# Reshaping a nanobody's interface with a DUF4224 protein

The surface covered by the nanobody was largely helical, with hydrophobic side chains lying among acidic and basic ones. It belonged to a DUF4224 domain-containing protein from Variovorax. Every structure and every effect on binding described here was computed rather than measured.

Target sequence: MPMTLLNRLCCAQLPLKIDDQSDIEKCDVLRAAQLIEADLPPVLHQRGRTVYSGQATVMRVTAKGQFAAKQHR

Starting nanobody: QVQLVESGGGMVQPGGSLRLSCAASGFTLRNALNSWVRRAPGKGPEWVSTIFGRSGEKNYADSVKGRFTISRDNAKNTLYLQMNSLKPEDTALYYCAAIDFSDDALHWGQGTQVTVSS

The predicted pose of the binder on its target:
């Protein structure tokens, strides 16, 4: 079973650089929900498209993030 | 397969109210992190509110606290945003977004327009 990004971040050595555009977008959502602390690259979006101009750096997973990662499915 | 469909937007005067809906199909909102995100004209995305999967814990951006209420009807698989005391600065295209914990997929709706103006 593939691990979620949030579960991967809980197990990772932090800080961690994230290059994949899809994963960076998830980091943006997770940071906004206060599940992680991360530095995001500038967003370039025109005509409804979101493109990140570099890497995200995830600094830590918050207590809320750790709890969310362990929720039973 | 997977869809998020927003509705309930419209034009309203300052101080008015609207209720947005986001109907999900192809996955279960209870097993996802569910958020409302908005984009004002010429601005980047702004997070509004999140309701967490099974726990149902809710968080709000400071700019909307006390005025907006996020909720979820698990039986209808639908996310809601009740918006009260609307201000011109709330004018934006409102999207629902979900990270499905079962496959780690992020899904977006197409958005519903909210315009607050005299």
């Amino acid at each position: 079973m593939p691990m979620t990004l949030l579960n991967r971040l809980c197990c990772a050595q932090l800080p961690l650089k994230i290059d994949d555009q899809s994963d960076i977008e998830k980091c943006d959502v997770l940071r906004a929900a206060q599940l992680i602390e991360a530095d995001l690259p500038p967003v370039l979006h025109q005509r409804g498209r979101t493109v990140y101009s570099g890497q995200a750096t995830v600094m830590r997973v918050t207590a809320k993030g750790q709890f969310a990662a362990k929720q039973h499915r | 397969q997977v869809q998020l469909v927003e509705s309930g937007g419209g034009m309203v005067q300052p101080g008015g109210s609207l209720r947005l809906s986001c109907a999900a199909s192809g996955f279960t909102l209870r097993n996802a992190l569910n958020s409302w995100v908005r984009r004002a004209p010429g601005k980047g995305p702004e997070w509004v509110s999140t309701i967490f999967g099974r726990s149902g814990e809710k968080n709000y951006a400071d700019s909307v606290k006390g005025r907006f209420t996020i909720s979820r009807d698990n039986a209808k698989n639908t996310l809601y945003l009740q918006m009260n005391s609307l201000k011109p600065e709330d004018t934006a295209l409102y999207y629902c977004a979900a990270i499905d914990f079962s496959d780690d997929a992020l899904h977006w709706g197409q958005g519903t327009q909210v315009t607050v103006s005299s």

Numbering runs sequentially along each chain, without an antibody scheme. In the starting model, the binder's CDR3 lay against target T4, L5, E25, K26, V29 and L30. CDR2 reached target A33, L35, K64 and H72, while CDR1 also touched L35. From the binder's framework, W47 and W108 met target A32 and E25, respectively. Each candidate was made from the current lead, the best design up to that point, and compared with it.

## CDR2 and CDR3 across the helical face

The F52→D candidate was predicted to bind more weakly than the starting design. Binder F52, in CDR2, had rested against target L35, whereas the mutant could not be placed reliably. Exchanging an aromatic ring for a small charged group probably cost hydrophobic contact in this setting.

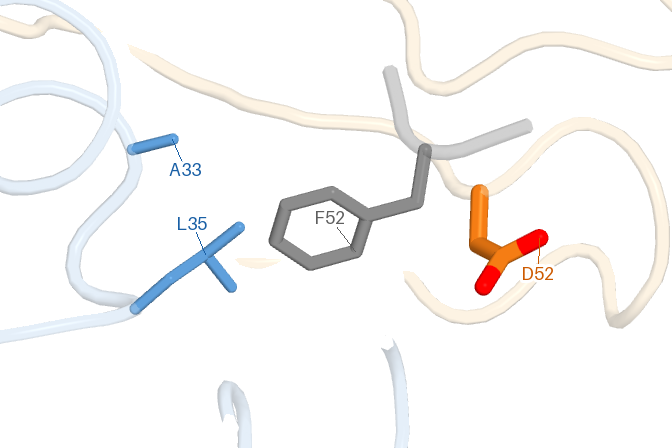
F52→D near target A33 and L35, with the old side chain gray, the new one orange and target residues blue. Here and below, any dashes link polar atoms that lie close in one sampled model; the text counts only contacts that most of the models share.

Next came I99→E versus the current lead: the candidate bound more weakly in the model. Binder I99, in CDR3, had nestled against target V29 and L30, and no dependable arrangement emerged with glutamate. Burying a charge against those nonpolar side chains was likely costly.

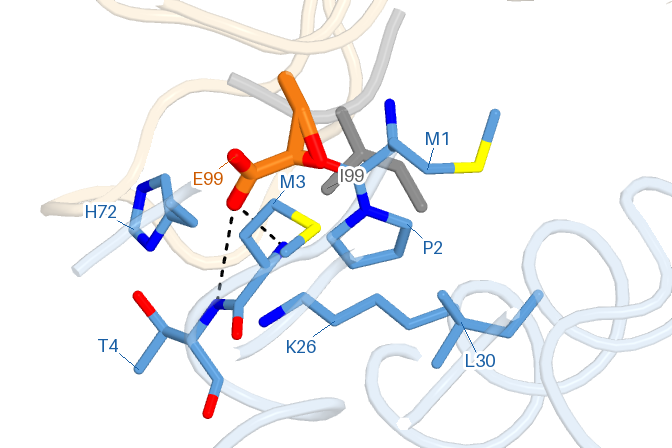
I99→E, with target residues including K26, L30 and H72.

With N59→D in the binder, predicted affinity fell. N59 in CDR2 had formed a hydrogen bond to target K64. Aspartate might seem a natural partner for lysine, but the candidate's binding position was uncertain, leaving no contacts to explain the loss.

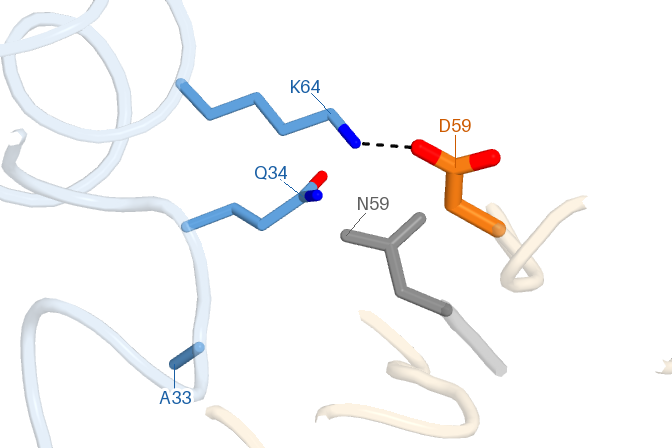
N59→D with target A33, Q34 and K64.

For L106→I, computed binding was weaker than that of the current lead. Binder L106, in CDR3, had fitted against target E25, K26 and V29, but the mutant found no convincing fit. Isoleucine is similarly hydrophobic and branches closer to the backbone, which suggested that shape mattered here.

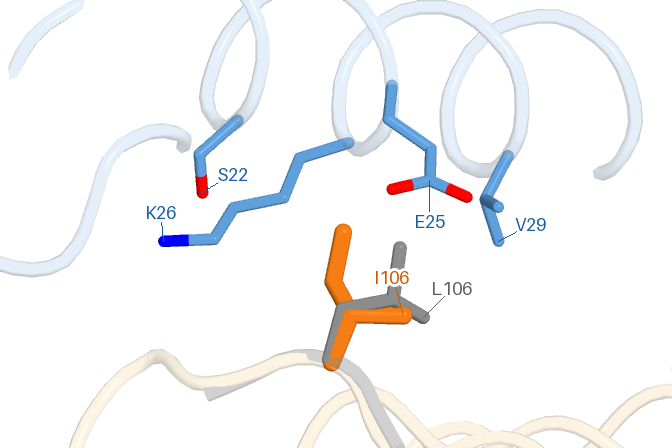
L106→I laid onto the earlier design's pose, with target S22, E25, K26 and V29.

Set against the current lead, D103→T was predicted to bind more tightly, and it became the new lead. Neither residue at this CDR3 position touched the target consistently. Elsewhere, binder F52 gained contact with target A33, binder N59 a hydrogen bond to target Q34, and binder I99 contact with target K26. The benefit seemed indirect, perhaps because removing a negative charge beside binder D104 helped the loop settle.

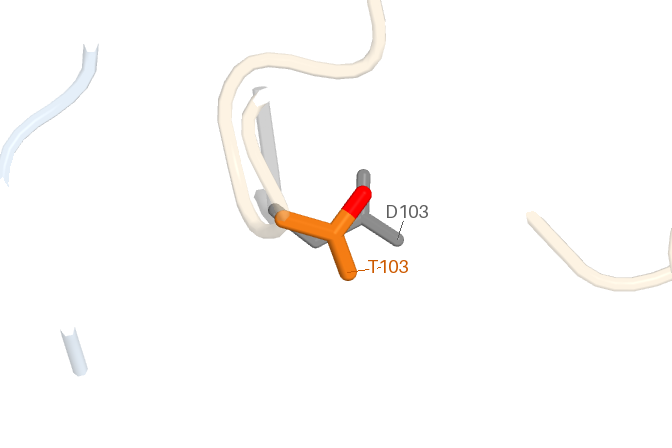
D103→T, with no target residue close enough to be drawn.

## The neighborhoods of target K64 and K26

When the binder carried N31→D + E57→I + S102→P, its expected affinity dropped. In CDR1, position 31 went from resting on target H72 to grazing it. In CDR2, position 57 traded a salt bridge with target K64 for contact with F67, while position 102 in CDR3 lost a faint touch on target M1. Binder F52 also left target A33. The loss could not be assigned to any one mutation.

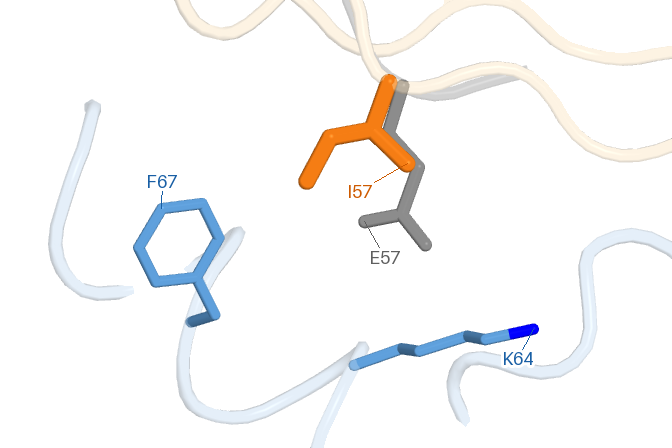
E57→I with target K64 and F67.

The E57→I + K58→I + D104→S candidate had far weaker predicted binding than the current lead. No trustworthy complex emerged. Binder E57 had paired with target K64, and its neighbor K58 had no regular partner. Binder D104, in CDR3, had lain against target T4, L5 and K26, with salt bridges to R8 and K26 and a hydrogen bond to the L5 backbone. Losing that network was a plausible cause, though this candidate did not isolate it.

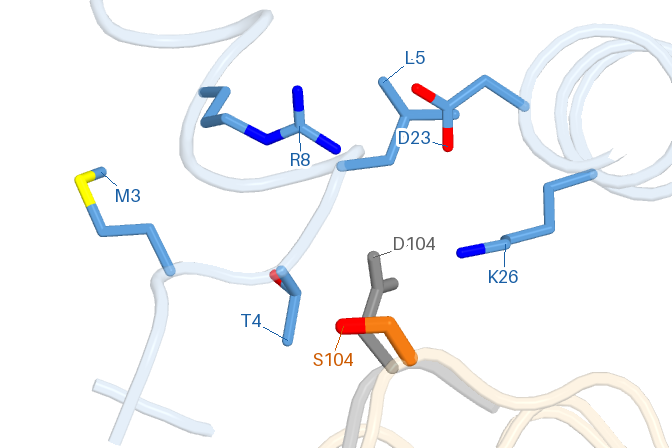
D104→S laid onto the earlier design's pose, with target residues including T4, L5, R8 and K26.

Compared with the current lead, I99→L bound more tightly in the model and was carried forward alongside D103→T. Isoleucine had touched target K26, V29 and L30, and leucine kept K26 and L30. Binder F52 lost its contact with target A33, and binder N59 its hydrogen bond to target Q34. Leucine may have fitted the hydrophobic patch more comfortably, but the contacts did not explain the gain.

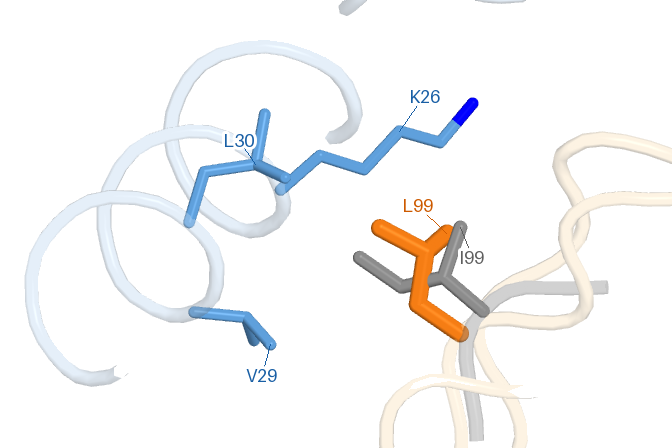
I99→L with target K26, V29 and L30.

With E57→I alone, predicted affinity declined. Binder E57 had leaned on target K64 and formed a salt bridge with it, whereas isoleucine lay against target F67. New contacts, including a hydrogen bond from binder S55 to target Q71, came with losses at binder R39, N59 and W108. In this background, hydrophobic contact apparently did not repay the lost charge pair.

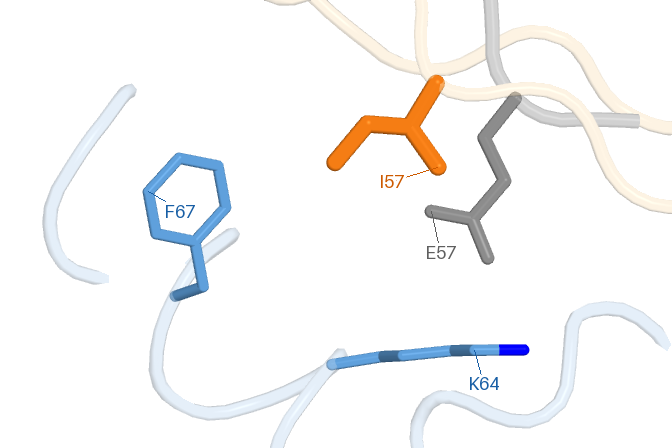
E57→I beside target K64 and F67.

## Target H72 and the N-terminal segment

For N31→D + F52→D + E57→I, modelled binding was far stronger than that of the current lead, and all three mutations were kept. Binder position 31 only grazed target H72, before and after. Position 52 left target L35 and A68 to lie against H72 and hydrogen-bond to it, a pairing well suited to aspartate and histidine. Position 57 again exchanged target K64 for F67. Binder R54 gained contact with target H72 and a hydrogen bond to the Q71 backbone, although binder W108 lost its hydrogen bond to target E25.

F52→D and E57→I had each been unfavorable alone in earlier leads. Their value therefore seemed to depend on the surrounding sequence, perhaps through a joint repositioning of CDR2, and no single mutation could take the credit.

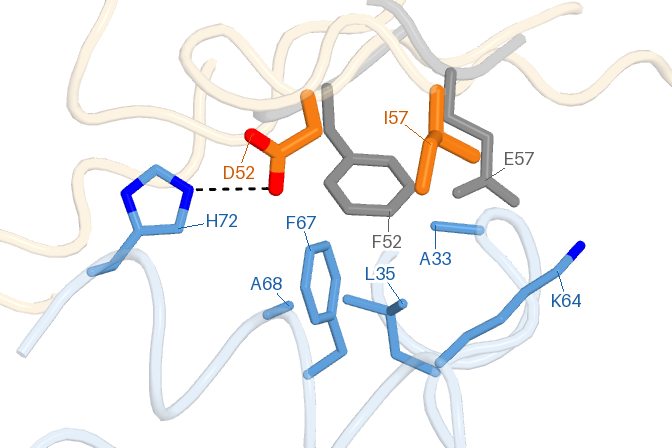
F52→D + E57→I with target A33, L35, K64, F67, A68 and H72.

Then came F101→L versus this new lead: predicted binding was weaker. Binder F101, in CDR3, had spanned target L6 and H72, while leucine reached only H72. Despite contacts gained elsewhere, the smaller side chain seemed a poor substitute for a ring that linked both ends of the target sequence.

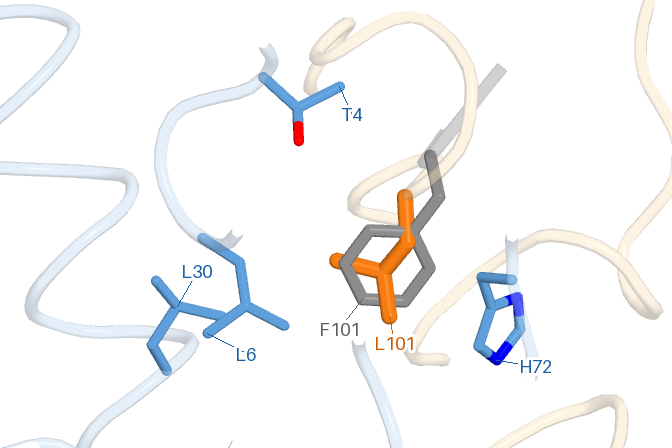
F101→L with target T4, L6, L30 and H72.

Once the binder carried D104→N, its computed affinity fell sharply. Aspartate had touched target T4, hydrogen-bonded to the L5 backbone, and held K26 through both a salt bridge and a hydrogen bond from its own backbone. Asparagine touched only target M3. Because the two side chains are nearly the same size, the negative charge was probably important, even with the like-charged target D23 nearby.

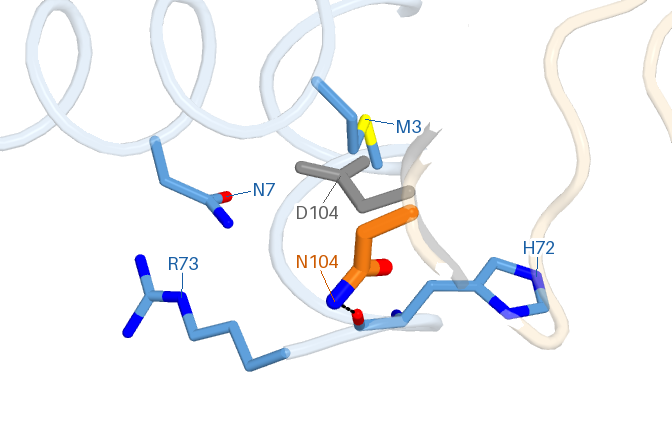
D104→N, with the old binder laid onto the new pose and target M3, N7, H72 and R73 drawn.

## Loop positions near target H72 and M1

The R30→Y candidate's predicted binding was on par with that of the current lead, which stayed in place. Arginine and tyrosine alike merely brushed target H72 from CDR1, which probably explained why such different chemistry mattered so little.

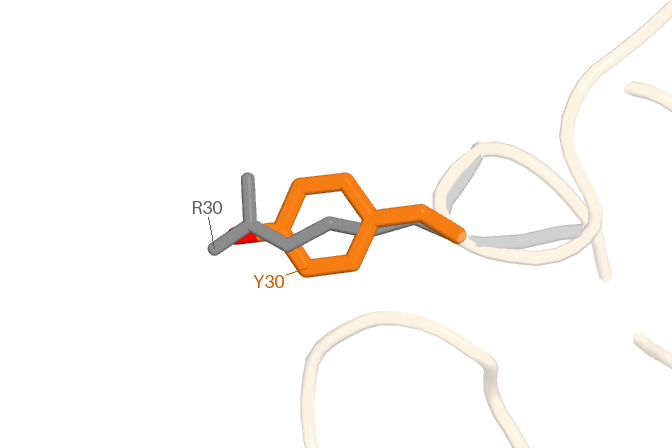
R30→Y, with no target residue near enough to show.

Side by side, T103→S and the current lead bound about equally in the model, so threonine stayed. Binder T103 had skimmed target M1, and serine made no lasting contact. Threonine's extra methyl group appeared to contribute little.

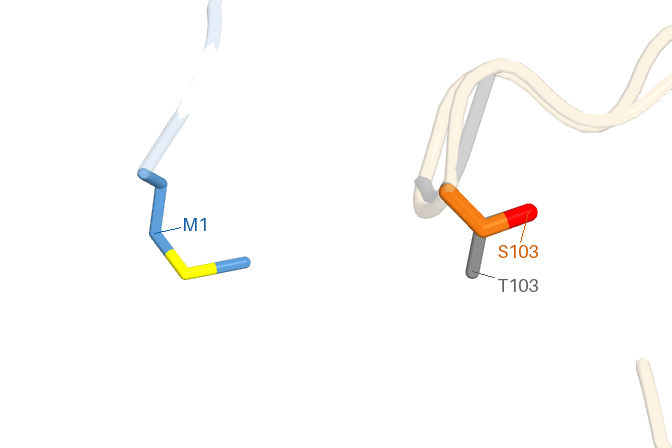
T103→S with target M1.

With R30→Y + K58→I + T103→G, expected affinity held steady, and the lead was unchanged. Binder Y30 still brushed target H72, position 58 remained without a steady partner, and G103 lost the light touch on target M1. Binder I57 shifted from target F67 to L35 and K64, while binder S55 took up F67. Tolerance of glycine fitted the idea that the earlier gain at position 103 came from removing aspartate.

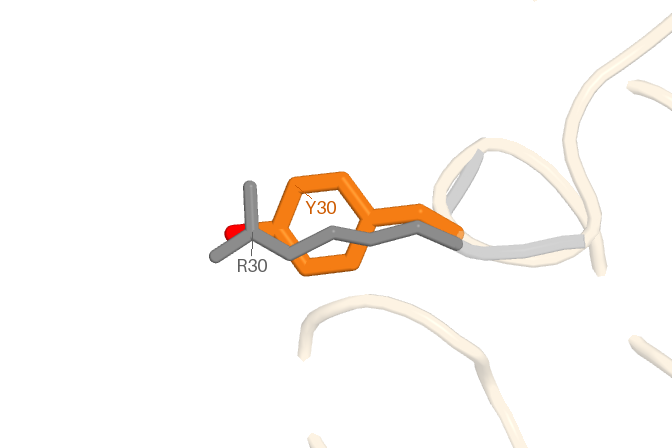
The R30→Y site, with no target residue within drawing range.

## The CDR2 and CDR3 contact surfaces

For R54→Q + F101→A + L106→Y, predicted binding was far weaker than that of the current lead. Binder R54 had engaged target Q71 and H72, binder F101 target L6 and H72, and binder L106 target E25. The candidate had no well-defined placement. Earlier losses at positions 101 and 106 made both suspects, but the three effects could not be separated.

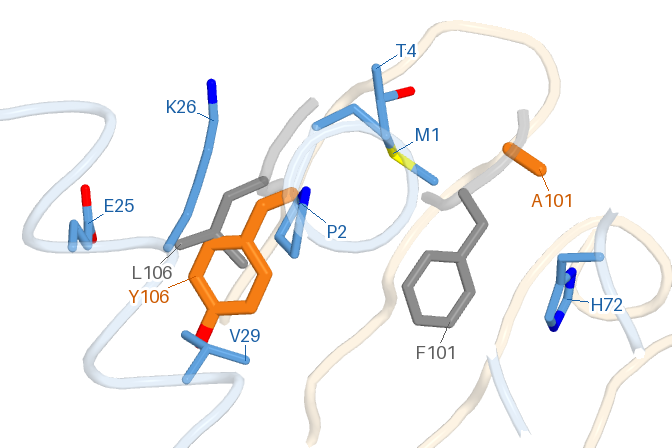
F101→A + L106→Y, with target residues including T4, E25, K26, V29 and H72.

Against the current lead, D52→P was computed to bind more weakly. Binder D52 had touched and hydrogen-bonded to target H72, whereas proline held no steady contact. Binder R54 also lost its bond to the target Q71 backbone, and binder I57 left target F67. Proline's side chain cannot hydrogen-bond, and its rigid ring may also have distorted CDR2.

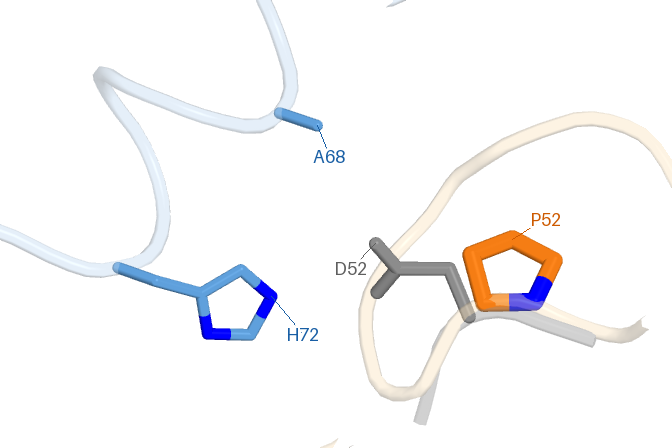
D52→P with target A68 and H72.

When the binder carried D31→N + N59→F + D104→G, predicted affinity dropped steeply. Binder D31 had only grazed target H72, binder N59 had rested on target A33 and Q34, and binder D104 had held target T4, L5 and K26. The new complex could not be modelled with confidence. The result agreed with earlier losses at positions 59 and 104 without isolating either.

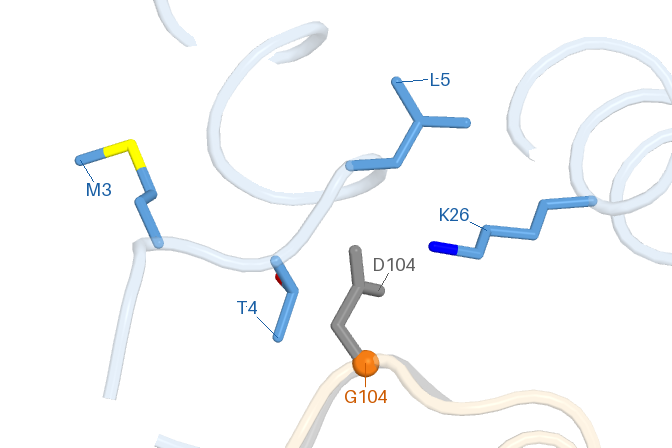
D104→G laid onto the earlier design's pose, with target M3, T4, L5 and K26.

## The interface as a whole

The best design carried N31→D + F52→D + E57→I + I99→L + D103→T. It was predicted to bind far more strongly than the starting nanobody, with a confidently modelled interface.

Final nanobody: QVQLVESGGGMVQPGGSLRLSCAASGFTLRDALNSWVRRAPGKGPEWVSTIDGRSGIKNYADSVKGRFTISRDNAKNTLYLQMNSLKPEDTALYYCAALDFSTDALHWGQGTQVTVSS

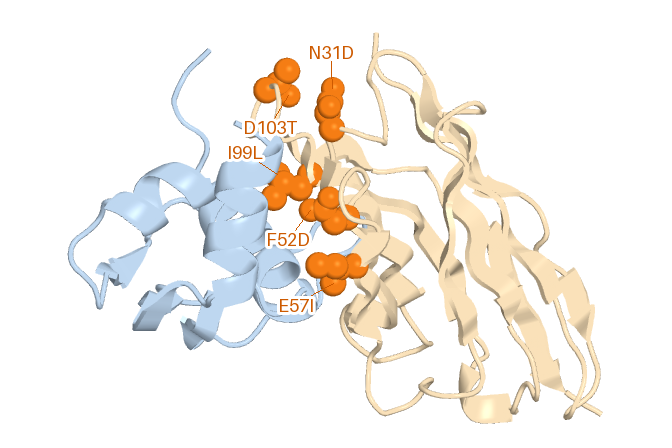
The whole final complex, with the target pale blue, the binder pale orange and side chains that differ from the start as orange spheres.

In CDR3, the predictions favored aspartate at binder position 104, paired with target K26 and the L5 backbone. They also favored leucine at 99 against target K26, V29 and L30, phenylalanine at 101 between target L6 and H72, and leucine at 106 beside target E25.

In CDR2, they favored binder D52 facing target H72 and binder I57 on target F67, a benefit seen only when both arrived together with binder D31. Asparagine was preferred at 59, beside target A33 and Q34. Binder R54 held target Q71 and H72, though it was never changed alone. Binder L33, W47, T50 and W108 added packing along the central helix, but their alternatives went untested.

Binder positions 30, 58 and 103 tolerated change, with small neutral residues favored at 103. The predictions argued against a negative charge at 59, 99 or 103, proline at 52, a smaller side chain at 101 and isoleucine at 106. Above all, they argued against replacing binder D104, since every candidate that did so suffered a large loss of predicted affinity.